A tryptophan on a loop, just past a short helix, is the landmark of this site on an HTH domain-containing protein from Bifidobacterium. The binder is an antibody Fv. All complexes here are computer models, and every binding outcome is a prediction drawn from them.

Target, possibly one domain of the protein: MRREFTPDEISYLRGLWAVSNVTPTRIIYSDEFKRYFLREHGKGRGVTEIFRNAGLPVPIIGRKRIERCAARWVRPDHCRHQRASSTSHPQQPVEERA

Starting Fv: VH: EVKLVESGGDLVKPGGSLKLSCAASGFTFSLSSMSWVRQTPDKRLEWVATIYGLGNVSYYPDSVKGRFTISRDNAKNTLYLQIDSLKSEDTAIYFCARRYDISGLDYWGQGTSVTVSS VL: DIVMTQSPATLSVTPGDRVSLSCRASQTISDRLHWYQQKSHESPRLLIKFASTLESGIPSRFSGSGSGSDFTLSINSVEPEDVGVYYCQNESFGRLTFGGGTKLEIK

Binder residues are marked HC (heavy chain) or LC (light chain) and numbered sequentially along each chain; unmarked residues are the target's. Each design is compared with the parent sequence, the best so far.

Problem: HC I102, in CDR-H3, rests against G15. What does HC I102N do?

Solution: It is predicted to impair binding, and the model finds no reliable pose. Asparagine may be too polar to cover the glycine as isoleucine does.

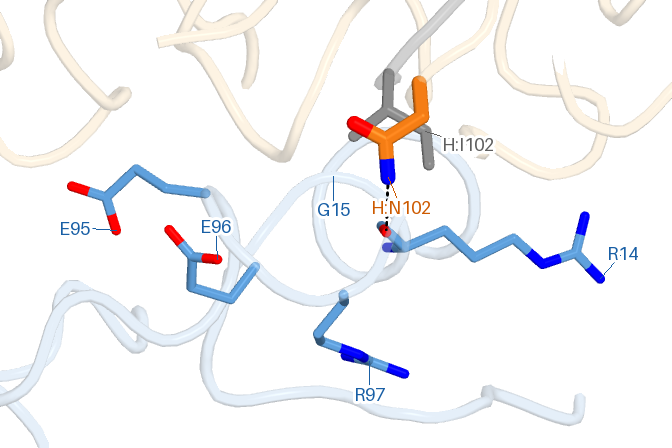
HC I102N near R14 and G15, with the old side chain gray, the new one orange and target residues blue. Throughout, dashed lines are the polar contacts of just the one model drawn; only those that persist from model to model count as bonds in the text.

Problem: HC D101 lies against S11 on the helix. How does HC D101Y fare?

Solution: The design is far less likely to bind, by the model, and its placement is uncertain. A bulky ring may not fit where the small acid sits.

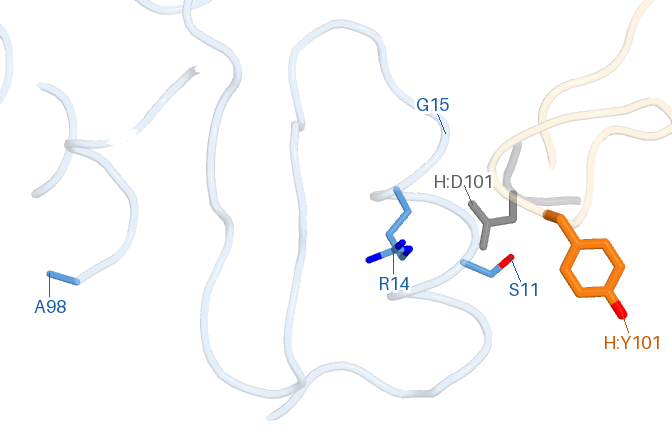
HC D101Y with S11, R14 and G15.

Problem: In CDR-H1, HC L31 contacts D8, E9 and Y12, while HC S32 grazes Y12. What follows from HC L31Q with HC S32G?

Solution: The pair is predicted to be very harmful, leaving no dependable pose. Lost hydrophobic contact or a looser loop could be responsible.

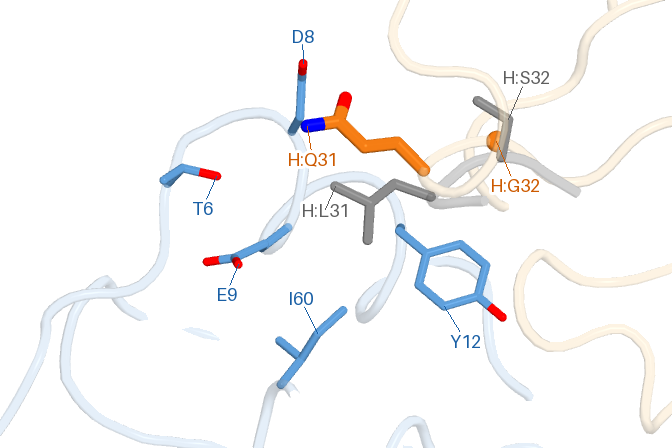
HC L31Q and HC S32G, laid onto the parent's pose, near D8, E9 and Y12.

Problem: LC E91, in CDR-L3, has no lasting contact with the target. What about reversing its charge with LC E91R?

Solution: Predicted binding falls sharply. No trustworthy pose emerges, so the contacts offer no explanation.

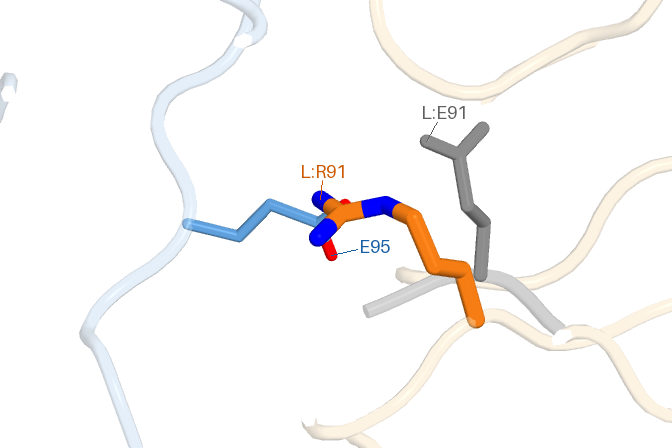
LC E91R, laid onto the parent's pose, near E95.

Problem: HC V57, in CDR-H2, brushes N53, A54 and G55; LC F93 lies against G15, L16 and W17. How do HC V57Y and LC F93N fare together?

Solution: They are predicted to impair binding greatly, and the model cannot settle on a complex. Removing the ring beside W17 is a plausible cause, as is crowding by the tyrosine.

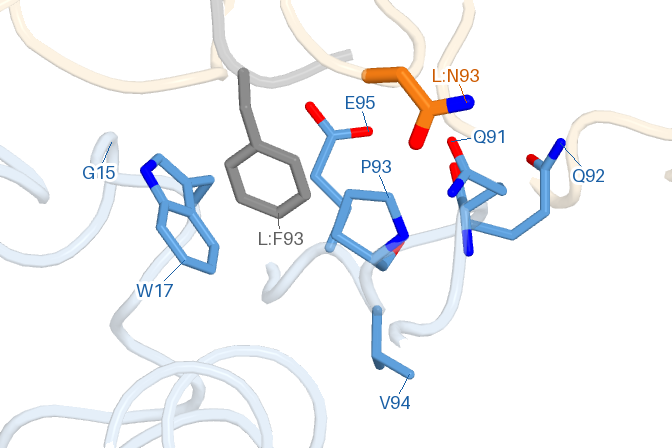
LC F93N, laid onto the parent's pose, near G15 and W17.

Problem: Neither HC G55 nor LC E91 touches the target steadily. What happens with HC G55E plus LC E91R?

Solution: The pair is predicted to improve binding and becomes the parent sequence. The pose shifts. HC E55 meets the target's G55, L56 and P57, while LC R91 lies against W17 and hydrogen-bonds to the backbone of G15 and L16. HC I102 leaves G15. Since the arginine swap alone is predicted to be harmful, its value seems to depend on the glutamate, perhaps through the new pose.

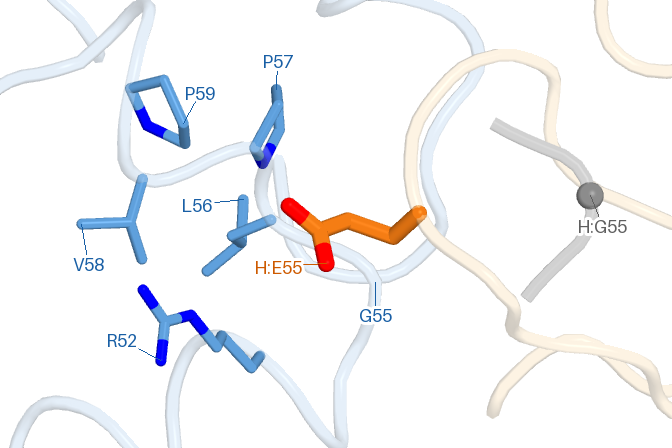
HC G55E, with the old binder laid onto the new pose, near the target's R52, G55, L56 and P57.

Problem: HC Y100 hydrogen-bonds to D8 and leans on S11. What is the effect of HC Y100D?

Solution: The model makes this design less likely to bind. The aspartate only skims G15, and CDR-H2 loses hydrogen bonds to Y12 and W17. A short acid probably cannot replace the ring and is a poor partner for acidic D8.

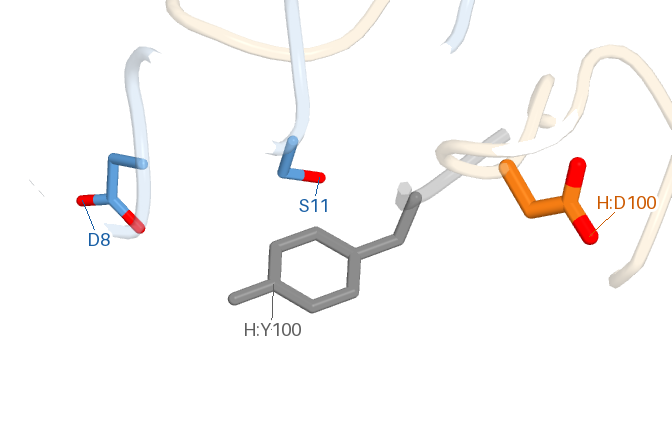
HC Y100D with D8 and S11.

Problem: HC R99, in CDR-H3, sits against G15. What does HC R99Y bring?

Solution: The swap is predicted to be helpful and is carried forward. The tyrosine makes only slight contact with G15, but HC E55 gains a salt bridge with R52, and HC Y59 a hydrogen bond to the N53 backbone. The benefit may be indirect, since HC Y99 itself adds little contact.

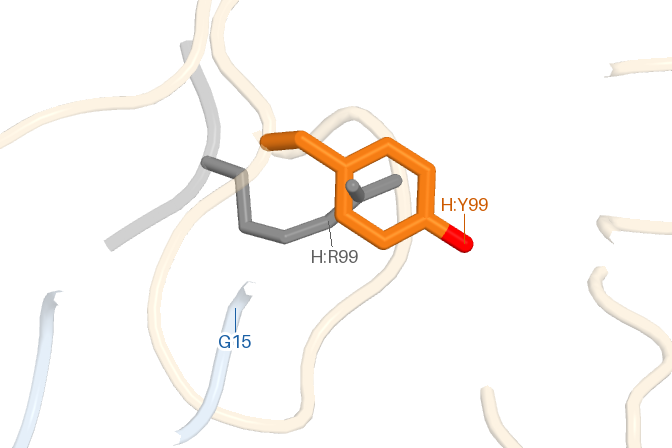
HC R99Y with G15.

Problem: HC E55 now contacts R52, P57 and the V58 backbone. HC D101 forms a salt bridge with R14 and backbone hydrogen bonds with S11 and G15. What comes of HC E55G with HC D101E?

Solution: A large loss of binding is predicted. The glycine loses hold of the target, and HC E101 touches S11 and R14 without the salt bridge or backbone bonds. Keeping the charge may not suffice, though either swap could be responsible.

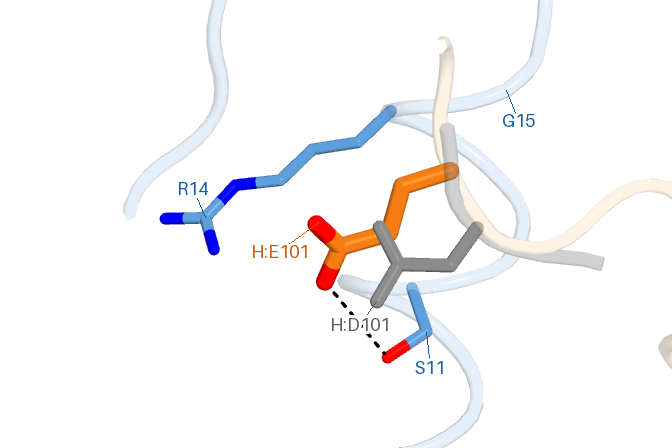
HC D101E with S11, R14 and G15.

Problem: HC D101 engages S11, R14 and G15, while LC F93 contacts W17, E32 and Y36. How do HC D101W and LC F93L compare?

Solution: By the model, binding is much less likely. The tryptophan merely rests on R14, and the leucine keeps W17 and E32 but misses Y36. Lost charge pairing and reduced aromatic contact may both matter.

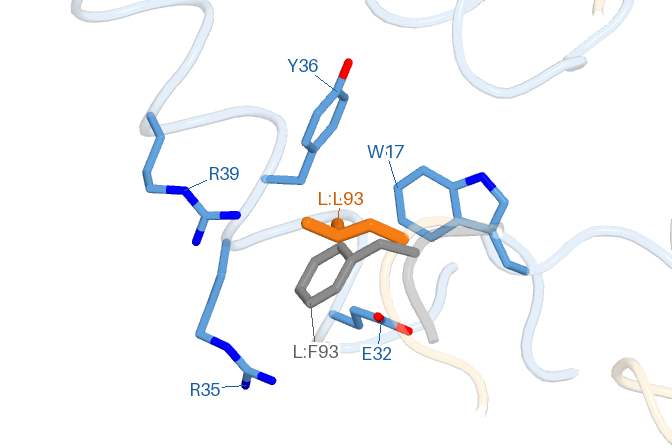
LC F93L with W17, E32 and Y36.

Problem: LC S92 grazes E32, and LC F93 lies against W17, E32 and Y36. What do LC S92K and LC F93Y do?

Solution: They are predicted to be harmful. Both keep the old contacts, and the lysine forms no salt bridge with E32. Elsewhere, HC L54 leaves I60 and HC D101 loses its backbone bond to S11. The local contacts do not explain the result.

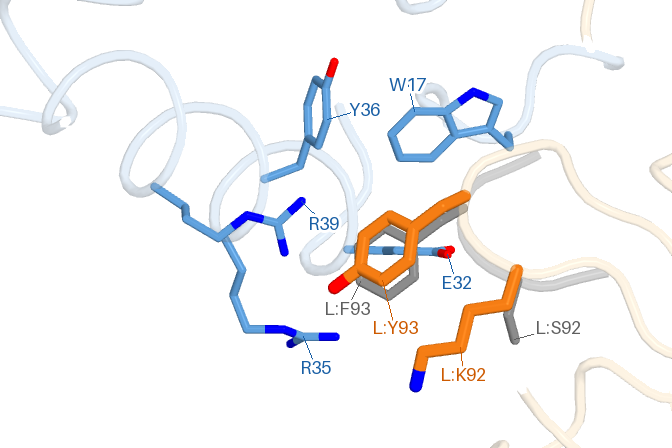
LC F93Y and LC S92K with W17, E32 and Y36.

Problem: HC D101 pairs with R14, and LC R91 meets W17 and the backbone of G15 and L16. What is expected of HC D101T with LC R91Y?

Solution: The model predicts severely impaired binding. The threonine just brushes R14 and G15, and the tyrosine only grazes E32. Both sets of polar bonds vanish, which likely accounts for the decline.

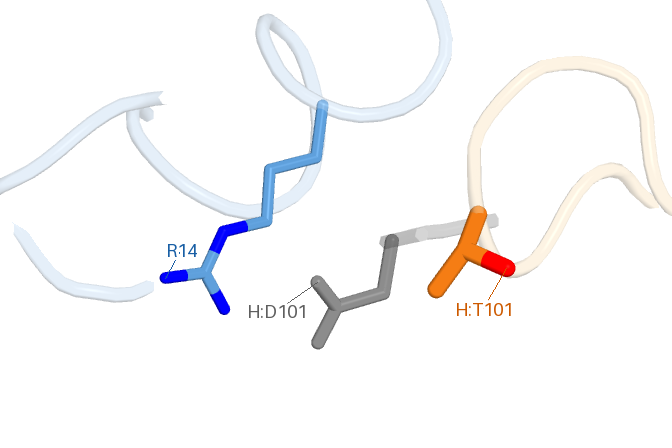
HC D101T, with the old binder laid onto the new pose, near R14.

Problem: HC S32 lightly touches Y12, and LC F93 contacts W17, E32 and Y36. How does HC S32T with LC F93R turn out?

Solution: This design is predicted to be much less likely to bind. The threonine makes no lasting contact. The arginine keeps the ring's partners but comes close to R39, so repulsion may contribute.

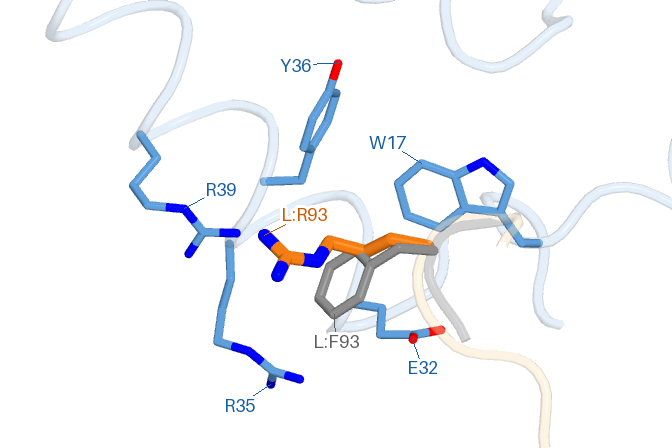
LC F93R with W17, E32, Y36 and R39.

Problem: HC E55 engages R52, P57 and V58, while LC G94 skims W17. What results from HC E55G with LC G94S?

Solution: Predicted binding drops steeply. The serine still only skims W17, and the glycine gives up the glutamate's contacts. Both designs that remove this glutamate fare badly, suggesting that it matters, although neither isolates it.

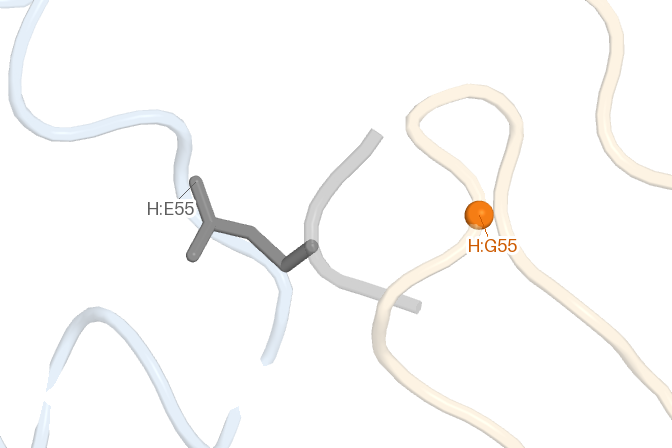
HC E55G, with the old binder laid onto the new pose and no target residue near enough to draw.

Problem: HC L54 touches I60 and makes a backbone hydrogen bond to Y12; LC S92 brushes E32. What about HC L54S with LC S92E?

Solution: The combination is predicted to be strongly harmful. The serine falls out of contact, HC L31 leaves Y12, and HC E55 leaves P57. Lost hydrophobic bulk is a likely cause, though the new glutamate also sits near acidic E32.

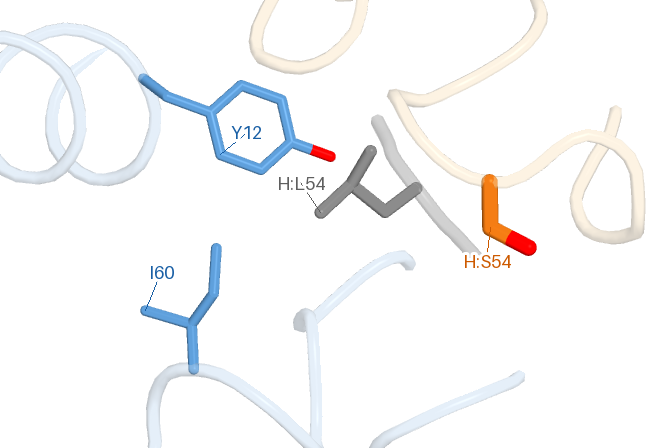
HC L54S with Y12 and I60.

Problem: HC L31 contacts D8 and Y12, and LC G94 grazes W17. What do HC L31I and LC G94N do?

Solution: The design is more likely to bind, by the model, and both swaps are kept. The isoleucine adds contact with E9, the asparagine settles against W17, and HC Y52 regains its hydrogen bond to the W17 backbone. A closer fit at either position could explain the gain.

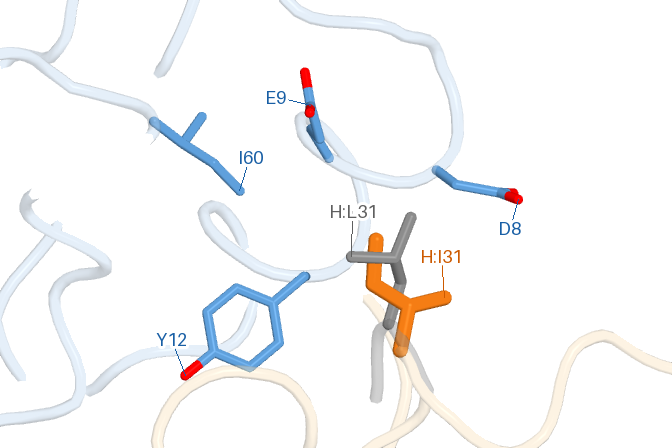
HC L31I with D8, E9, Y12 and I60.

This last design is the best overall, carrying HC L31I, G55E and R99Y with LC E91R and G94N. It is predicted to bind far better than the start, with a confidently modeled interface.

Final Fv: VH: EVKLVESGGDLVKPGGSLKLSCAASGFTFSISSMSWVRQTPDKRLEWVATIYGLENVSYYPDSVKGRFTISRDNAKNTLYLQIDSLKSEDTAIYFCARYYDISGLDYWGQGTSVTVSS VL: DIVMTQSPATLSVTPGDRVSLSCRASQTISDRLHWYQQKSHESPRLLIKFASTLESGIPSRFSGSGSGSDFTLSINSVEPEDVGVYYCQNRSFNRLTFGGGTKLEIK

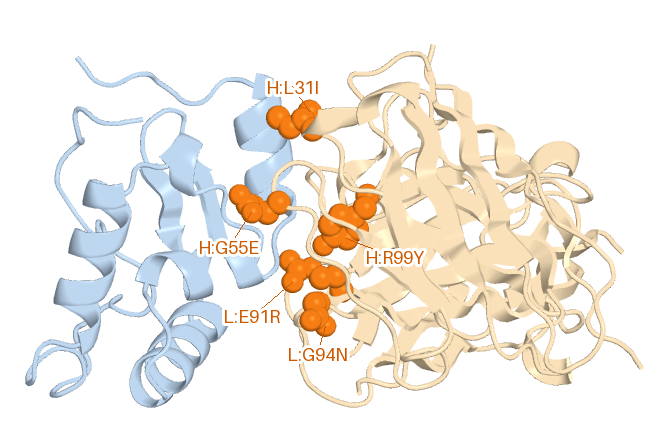
The final complex, with the target pale blue, the binder pale orange and side chains that differ from the start as orange spheres.

The predictions favor a binder that surrounds W17, using aromatic rings at HC Y52, HC Y59 and LC F93 alongside LC R91 and LC N94. Along the helix, they favor branched hydrophobic side chains at HC I31 and HC L54 against Y12, and tyrosines at HC Y100 against S11 and HC Y99 against G15. Acids meet the target's arginines: HC D101 pairs with R14 and HC E55 with R52. LC R91 is favored only in the company of HC E55.

The models argue against a bulky ring at HC 101, an acid at HC 100 and asparagine at HC 102. With less certainty, because the swaps come in pairs, they also disfavor other replacements of HC D101, removing HC E55, shrinking HC L54, adding charge at LC 92, and replacing LC F93, for instance with an arginine that approaches the target's R39.